Target, bacterial phenylacetate–CoA ligase: MFVDPEQIAEISRKHPGLGRLRLVVDWVNQADVMTLKVEAPQPSPDLEKAMTDTIRTVCKVGGKVEFASVGALPNDGKVIDDVRKYT

Starting nanobody binder, numbered sequentially rather than by an antibody scheme: QVQLVESGGGLVQAGGSLRLSCAASRRIDNLVAMAWFRQAPGKEREFVAKIYWDDGSTTYGDSVKGRFTISRDNAEYLVYLQMDSLKPEDTAVYYCAAMELPSPDDPDKWRTYWGQGTQVTVSS

Every structure and outcome here is a computed prediction, not a measurement.

## Variant 1

What happens with tyrosine in place of Lys50, asparagine in place of Asp54 (both binder CDR2) and arginine in place of Pro107 (CDR3)? Lys50 bonds to target Phe2, Asp4 and Gln7, Asp54 pairs with target Lys60, and Pro107 meets target Arg56 and Gly62.

Prediction: The effect is negative, with no reliable pose. Losing two salt bridges and putting a positive charge beside target Arg56 could each contribute.

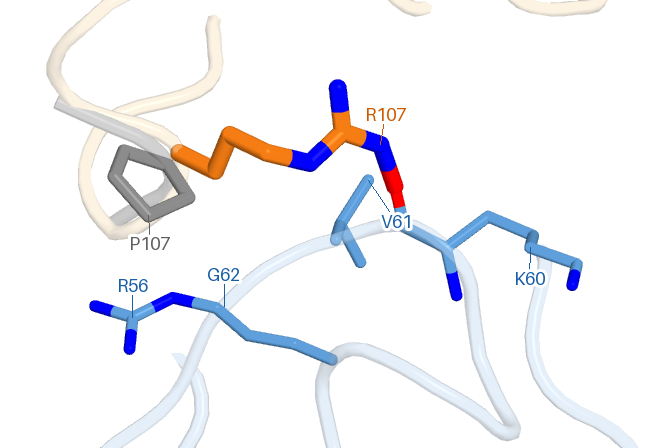
Arginine in place of Pro107 near target Arg56 and Gly62, with the old side chain gray, the new orange and target residues blue. Throughout, dashed lines are the polar contacts of just the one model drawn; some don't hold up in repeat predictions, and the text doesn't count them.

## Variant 2

Binder Tyr52 hydrogen-bonds to target Gln7 and lies against Lys60, while binder Ala98 grazes target Phe2. What about alanine in place of Tyr52 and lysine in place of Ala98?

Prediction: The effect is negative, and the binder finds no dependable position. Removing the ring or crowding target Phe2 may be responsible.

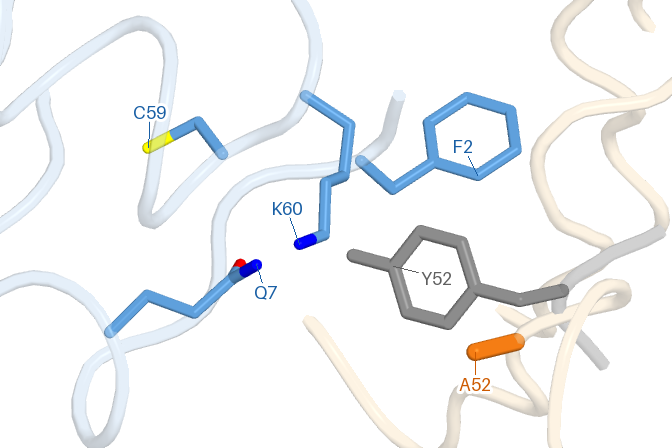
Alanine in place of Tyr52, near target Gln7 and Lys60.

## Variant 3

What does aspartate in place of Pro107 do alone? The proline rests on target Arg56 and shares a backbone hydrogen bond with Gly62.

Prediction: The effect is positive, and the mutation is kept. Asp107 retains both contacts and adds a salt bridge to target Arg56, the likely benefit. Elsewhere, binder Asp55 pairs with target Lys60, and binder Trp110 trades a hydrogen bond to target Gly62 for one to Asp32.

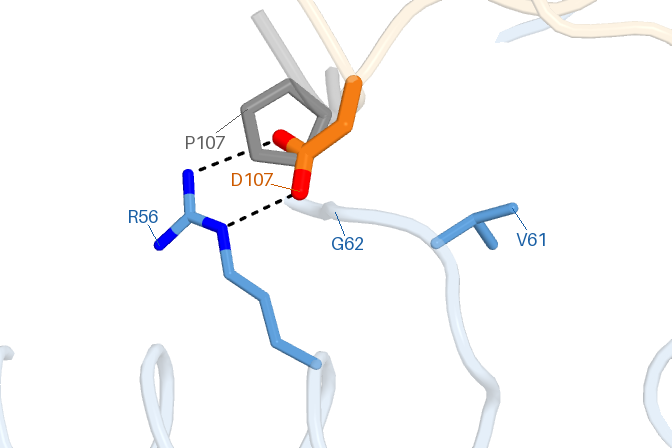
Aspartate in place of Pro107, near target Arg56 and Gly62.

## Variant 4

In CDR3, Pro102 has no steady contact and Lys109 touches target Ala31. How do leucine in place of Pro102 and arginine in place of Lys109 fare?

Prediction: Their effect is positive, and both carry forward. Both residues contact target Ala31, and Arg109 also hydrogen-bonds to the backbone of target Asn29. Either addition could help anchor the loop.

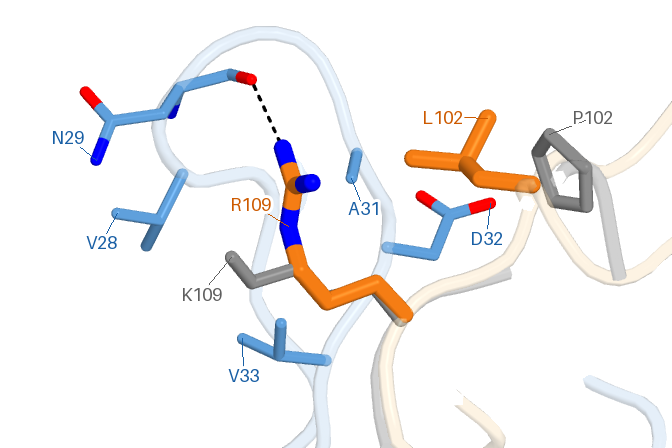
Leucine in place of Pro102 and arginine in place of Lys109, near target Asn29 and Ala31.

## Variant 5

What follows from tryptophan in place of Tyr52, histidine in place of Asp108 and leucine in place of Arg109? The old residues contact target Gln7, Cys59 and Lys60; Gly62; and Asn29 and Ala31, respectively.

Prediction: A strongly negative effect follows, without a credible pose. Losing the hydrogen bonding of the tyrosine hydroxyl and the arginine may explain it.

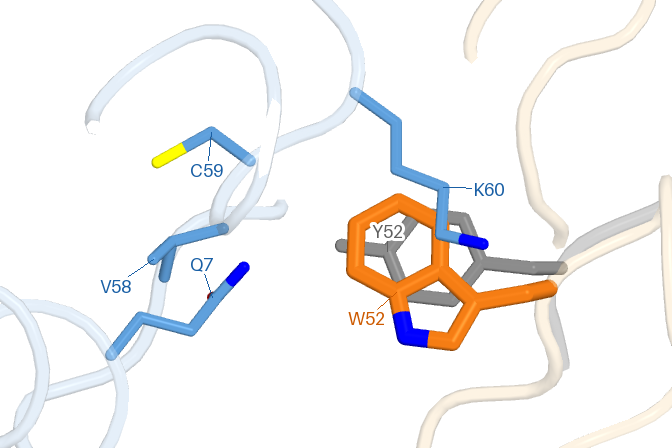
Tryptophan in place of Tyr52, near target Gln7, Cys59 and Lys60.

## Variant 6

Binder Ala35 (CDR1) and Thr112 (CDR3) touch target Phe2, and Thr112 hydrogen-bonds to target Asp32 and Arg84. What about tyrosine in place of Ala35 and asparagine in place of Thr112?

Prediction: The effect is neutral, and neither is adopted. The binder docks differently, with both new residues on target Pro45, Tyr35 bonding to target Glu48 and Asn112 to target Asp46. The tie therefore says little about their fit at the original site.

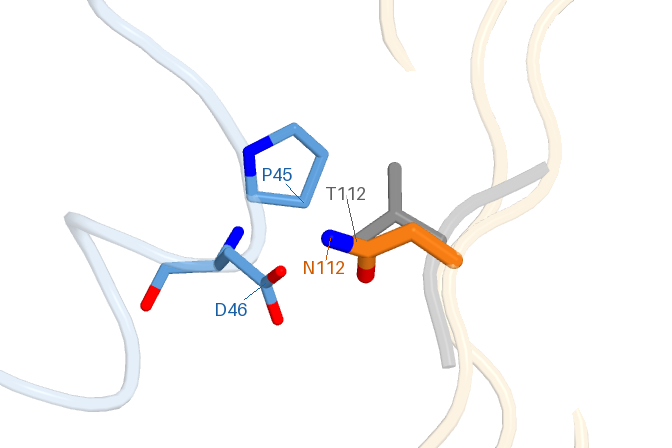
Asparagine in place of Thr112 near target Pro45 and Asp46, with the old binder overlaid on the new pose.

## Variant 7

Lys50 bonds to target Phe2, Asp4 and Gln7, and Leu102 touches target Ala31. How does the binder respond to arginine in place of Lys50 and proline in place of Leu102?

Prediction: The effect is negative. Arg50 preserves the lysine's bonds, while Pro102 loses target Ala31. That loss or arginine's bulk may matter, but contacts also form elsewhere, leaving the cause unclear.

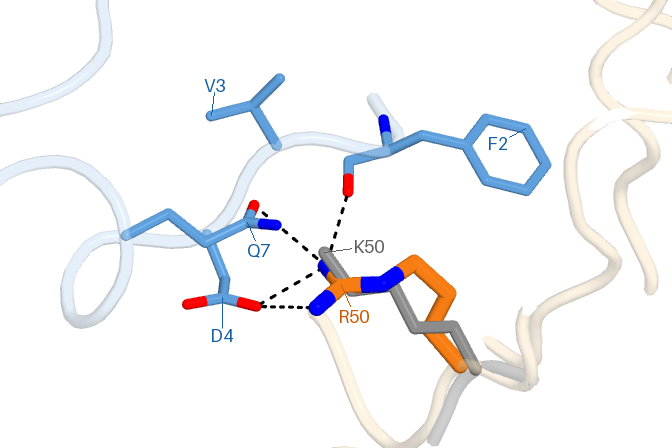
Arginine in place of Lys50, near target Phe2, Asp4 and Gln7.

## Variant 8

What comes of lysine in place of Thr59 (CDR2) and lysine in place of Arg111 (CDR3)? Thr59 brushes target Asp4, and Arg111 hydrogen-bonds to the backbone of target Gln30.

Prediction: The effect is neutral, so the best design so far stands. Both lysines only skim the target, suggesting that the lost bond is dispensable or offset by a new salt bridge from binder Asp108 to target Arg56.

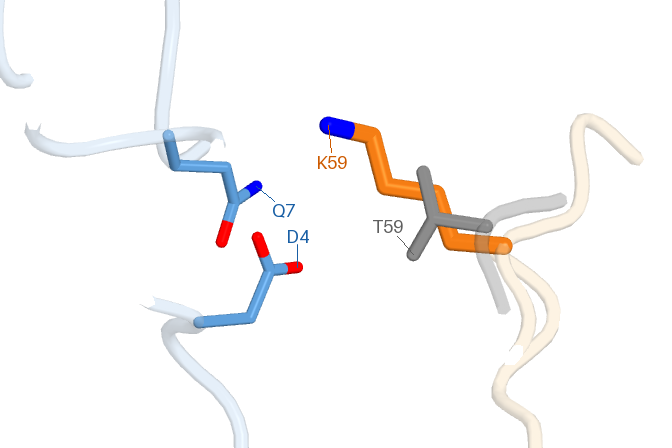
Lysine in place of Thr59, near target Asp4 and Gln7.

## Variant 9

What if lysine in place of Arg111 comes with tyrosine in place of Asp55 (CDR2)? Arg111 bonds to target Gln30, and Asp55 pairs with target Lys60.

Prediction: This time the effect is negative. Tyr55 makes no lasting contact, and binder Asp54 also loses its salt bridge to target Lys60. Since variant 8 tolerates Lys111, the lost charge pairs are the likelier cause.

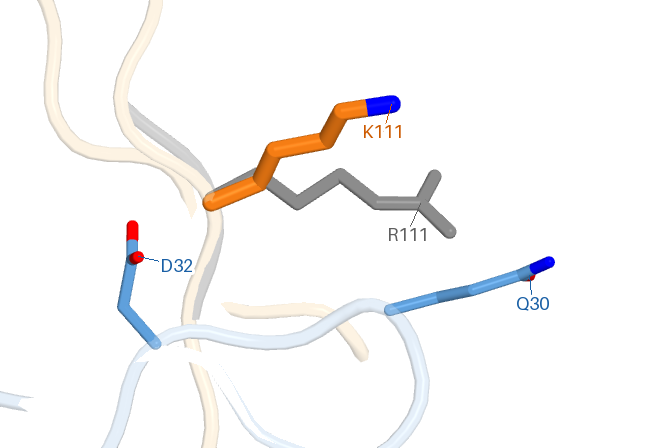
Lysine in place of Arg111, near target Gln30 and Asp32.

## Variant 10

Asp55 pairs with target Lys60, and Thr112 contacts target Phe2, Asp32 and Arg84. What about serine in place of Asp55 and alanine in place of Thr112?

Prediction: The effect is strongly negative, leaving no trustworthy pose. Removing a charge and a hydroxyl plausibly loosens two separate anchors.

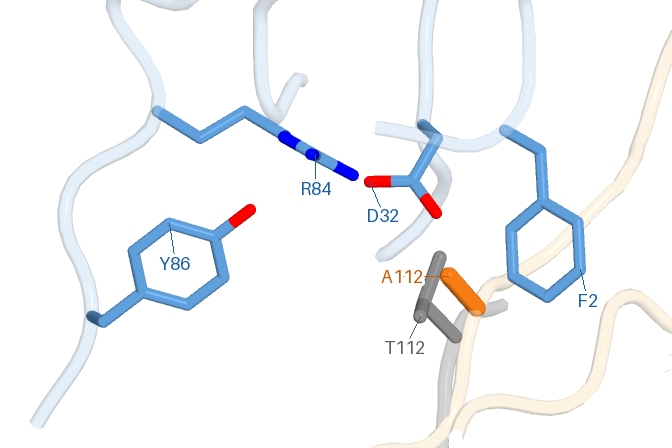
Alanine in place of Thr112, near target Phe2, Asp32 and Arg84.

## Variant 11

How do valine in place of Met99 and valine in place of Thr112 fare in CDR3? Met99 lies against target Phe2 and Val61, and Thr112 bonds to target Asp32 and Arg84.

Prediction: Together their effect is negative. Val99 keeps only target Phe2, and Val112 loses its hydrogen bonds. Valine has threonine's shape without its hydroxyl, so that group may matter here.

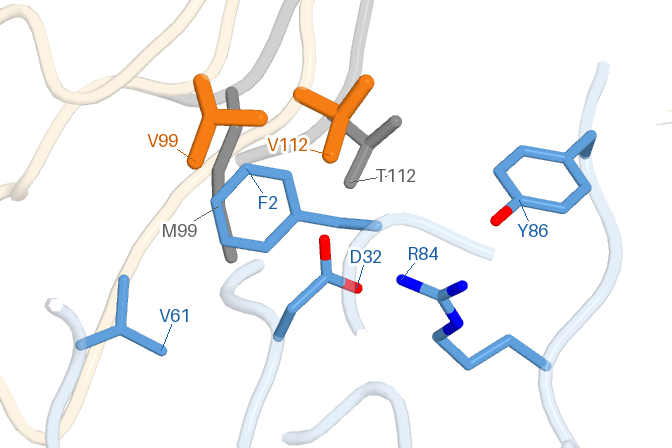
Valine in place of Met99 and of Thr112, near target Phe2, Asp32, Val61 and Arg84.

## Variant 12

Binder Asp108 sits against target Gly62. What does threonine in place of Asp108 do?

Prediction: Its effect is positive, and it is kept. Thr108 holds the same contact, while binder Arg109 gains a hydrogen bond to the backbone of target Val28. A small uncharged residue may settle the loop better, though the contacts give little explanation.

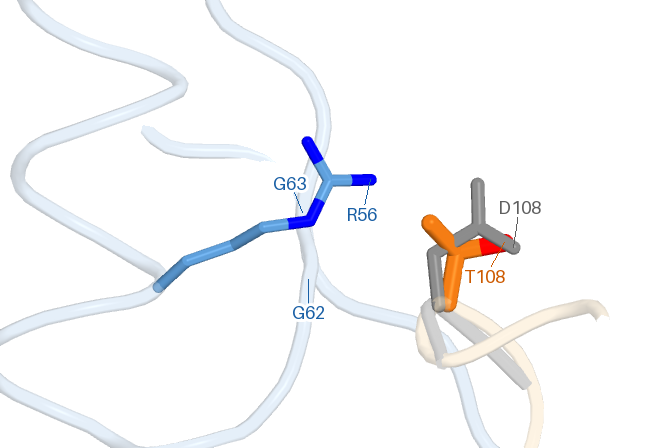
Threonine in place of Asp108, near target Arg56, Gly62 and Gly63.

## Variant 13

Trp110 bonds to target Asp32 and covers Val33 and Met34, while Arg111 bonds to target Gln30. What about histidine in place of Trp110 and lysine in place of Arg111?

Prediction: The effect is negative. His110 keeps only target Asp32, and Lys111 leaves target Gln30. With Lys111 tolerated earlier, the smaller ring's reduced hydrophobic contact is the main suspect.

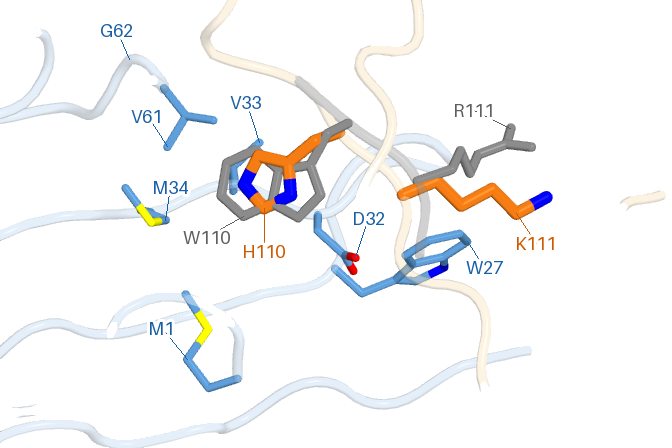
Histidine in place of Trp110 and lysine in place of Arg111, near target Asp32, Val33 and Met34.

## Variant 14

What happens with tryptophan in place of Thr108, lysine in place of Arg109 and phenylalanine in place of Trp110? The old residues contact target Gly62; Val28, Asn29 and Ala31; and Asp32 through Met34, respectively.

Prediction: The effect is strongly negative. Trp108 touches more of the target, but Lys109 loses both hydrogen bonds to the target backbone, and Phe110 loses the side-chain bond to target Asp32. Added bulk apparently does not compensate.

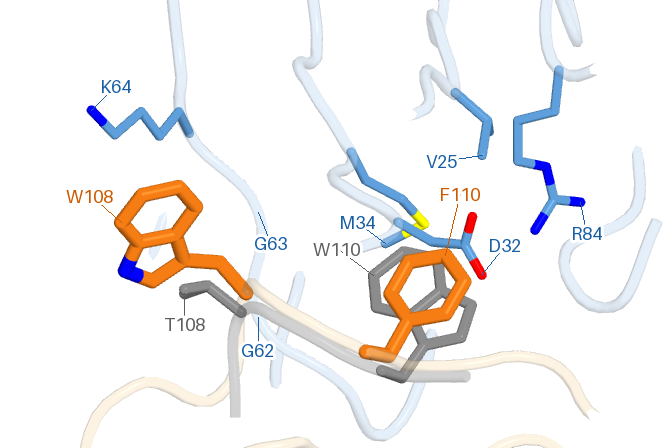
Tryptophan in place of Thr108 and phenylalanine in place of Trp110, near target Asp32, Met34 and Gly62.

## Variant 15

In CDR3, Ala97 touches target Phe2 and Arg111 bonds to target Gln30. How do serine in place of Ala97 and asparagine in place of Arg111 fare?

Prediction: The effect is positive, and both join the best design so far. Ser97 still touches target Phe2, whereas Asn111 only grazes target Gln30 and Asp32. These contacts do not explain the gain.

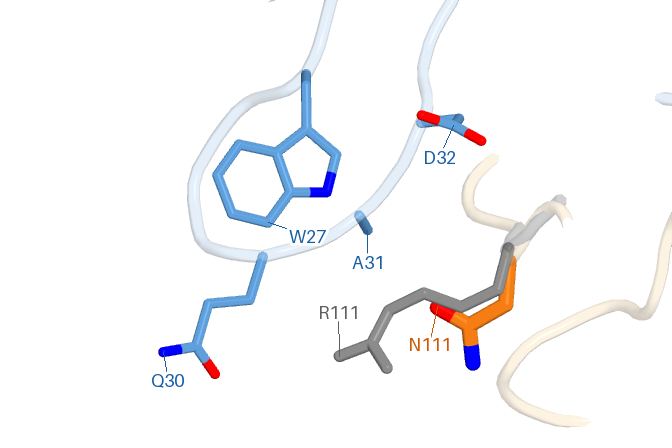
Asparagine in place of Arg111, near target Gln30 and Asp32.

## Variant 16

What about glutamate in place of Ser97, alanine in place of Met99 and lysine in place of Pro104? Ser97 touches target Phe2, Met99 touches target Phe2 and Val61, and Pro104 has no steady partner.

Prediction: The combined effect is positive, and all three are kept. Glu97 reaches target Met1 and hydrogen-bonds to the Phe2 backbone, Ala99 retains target Phe2, and Lys104 stays free. The smaller alanine may let target Phe2 resettle, as it now also meets binder Val32 and Tyr52.

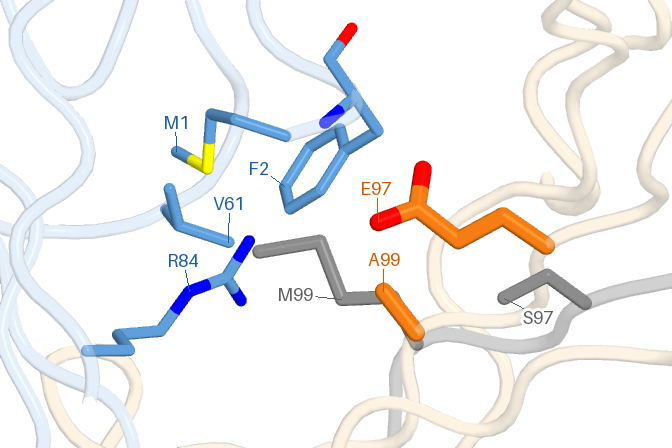
Glutamate in place of Ser97 and alanine in place of Met99, near target Met1, Phe2 and Val61.

## Variant 17

Asp54 pairs with target Lys60, and Leu102 touches target Ala31. What do glutamate in place of Asp54 and phenylalanine in place of Leu102 do?

Prediction: Their effect is negative. Phe102 keeps its contact, but Glu54 loses the salt bridge despite having the same charge, suggesting that side-chain length matters.

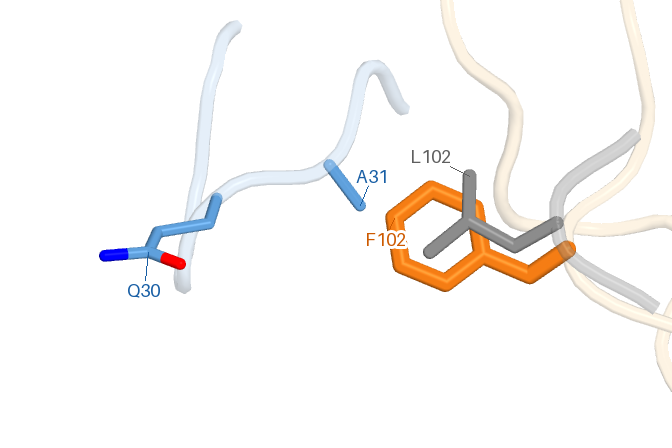
Phenylalanine in place of Leu102, near target Gln30 and Ala31.

## Variant 18

What follows from glutamine in place of Val32, tyrosine in place of Ala33 (both binder CDR1) and histidine in place of Trp110? Val32 touches target Phe2 and Val61, Ala33 grazes target Phe2, and Trp110 spans target Met1, Phe2 and Asp32 through Met34.

Prediction: The effect is strongly negative. Gln32 and Tyr33 gain hydrogen bonds to the target backbone, but Gln32 loses the valine's contacts and His110 loses target Phe2, Val33 and Met34. The new bonds probably cannot replace that hydrophobic packing.

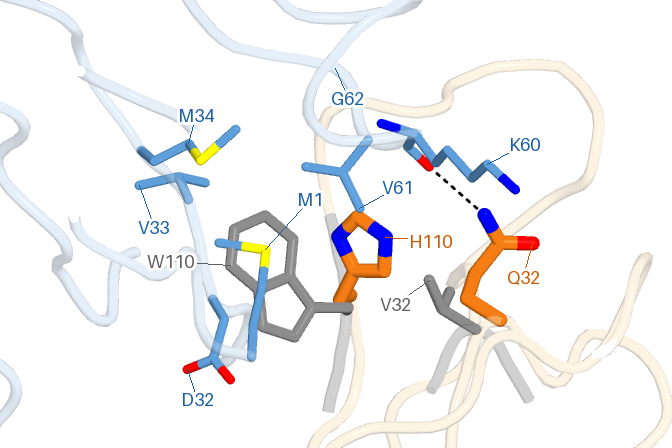
Glutamine in place of Val32 and histidine in place of Trp110, near target Met1, Met34 and Val61.

## Variant 19

Leu102 rests on target Ala31. What does asparagine in place of Leu102 do?

Prediction: The effect is neutral, and leucine stays. Asn102 only brushes target Gln30 and Ala31, while binder Arg109 and Trp110 each regain a hydrogen bond. The leucine contact seems optional.

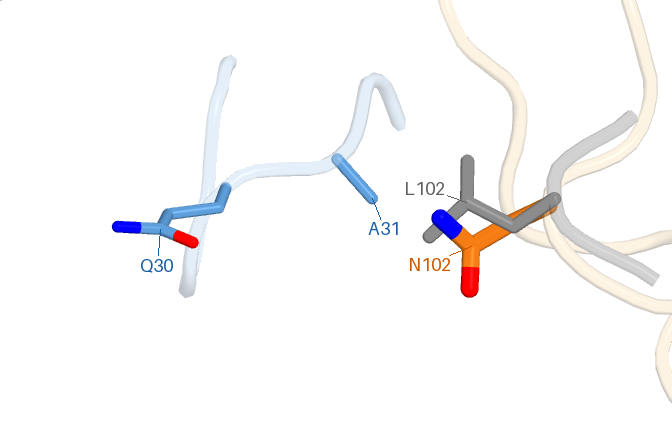
Asparagine in place of Leu102, near target Gln30 and Ala31.

## What the target wants

The best design overall is variant 16, predicted to be far better than the start, with a confidently modelled interface: QVQLVESGGGLVQAGGSLRLSCAASRRIDNLVAMAWFRQAPGKEREFVAKIYWDDGSTTYGDSVKGRFTISRDNAEYLVYLQMDSLKPEDTAVYYCEAAELLSKDDDTRWNTYWGQGTQVTVSS

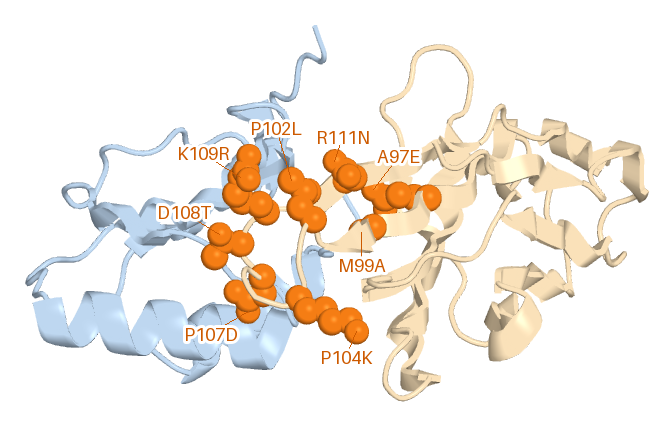
The final complex, with the target pale blue, the binder pale orange and side chains that differ from the start as orange spheres.

The predictions favor charges matched to the target: binder Asp107 against target Arg56, the short acids Asp54 and Asp55 against target Lys60, and Lys50 against target Asp4. They favor hydrophobic cover around target Met1, Phe2, Met34 and Val61, supplied by binder Val32, framework Phe37, Ala99 and the large ring of Trp110.

Hydrogen bonds complete the modelled interface: binder Tyr52 to target Gln7 and Cys59, Glu97 to target Phe2, Arg109 to target Asn29, and Thr112 to target Asp32 and Arg84. Threonine beats aspartate at binder position 108, while positions 102 and 111 look more permissive.

Only the gains from Asp107 and Thr108 are isolated by single mutations. With that caution, the predictions favor avoiding a smaller ring at binder position 110, a large one at 108, loss of the hydroxyl at 52 or 112, and removal of the acids facing target Lys60.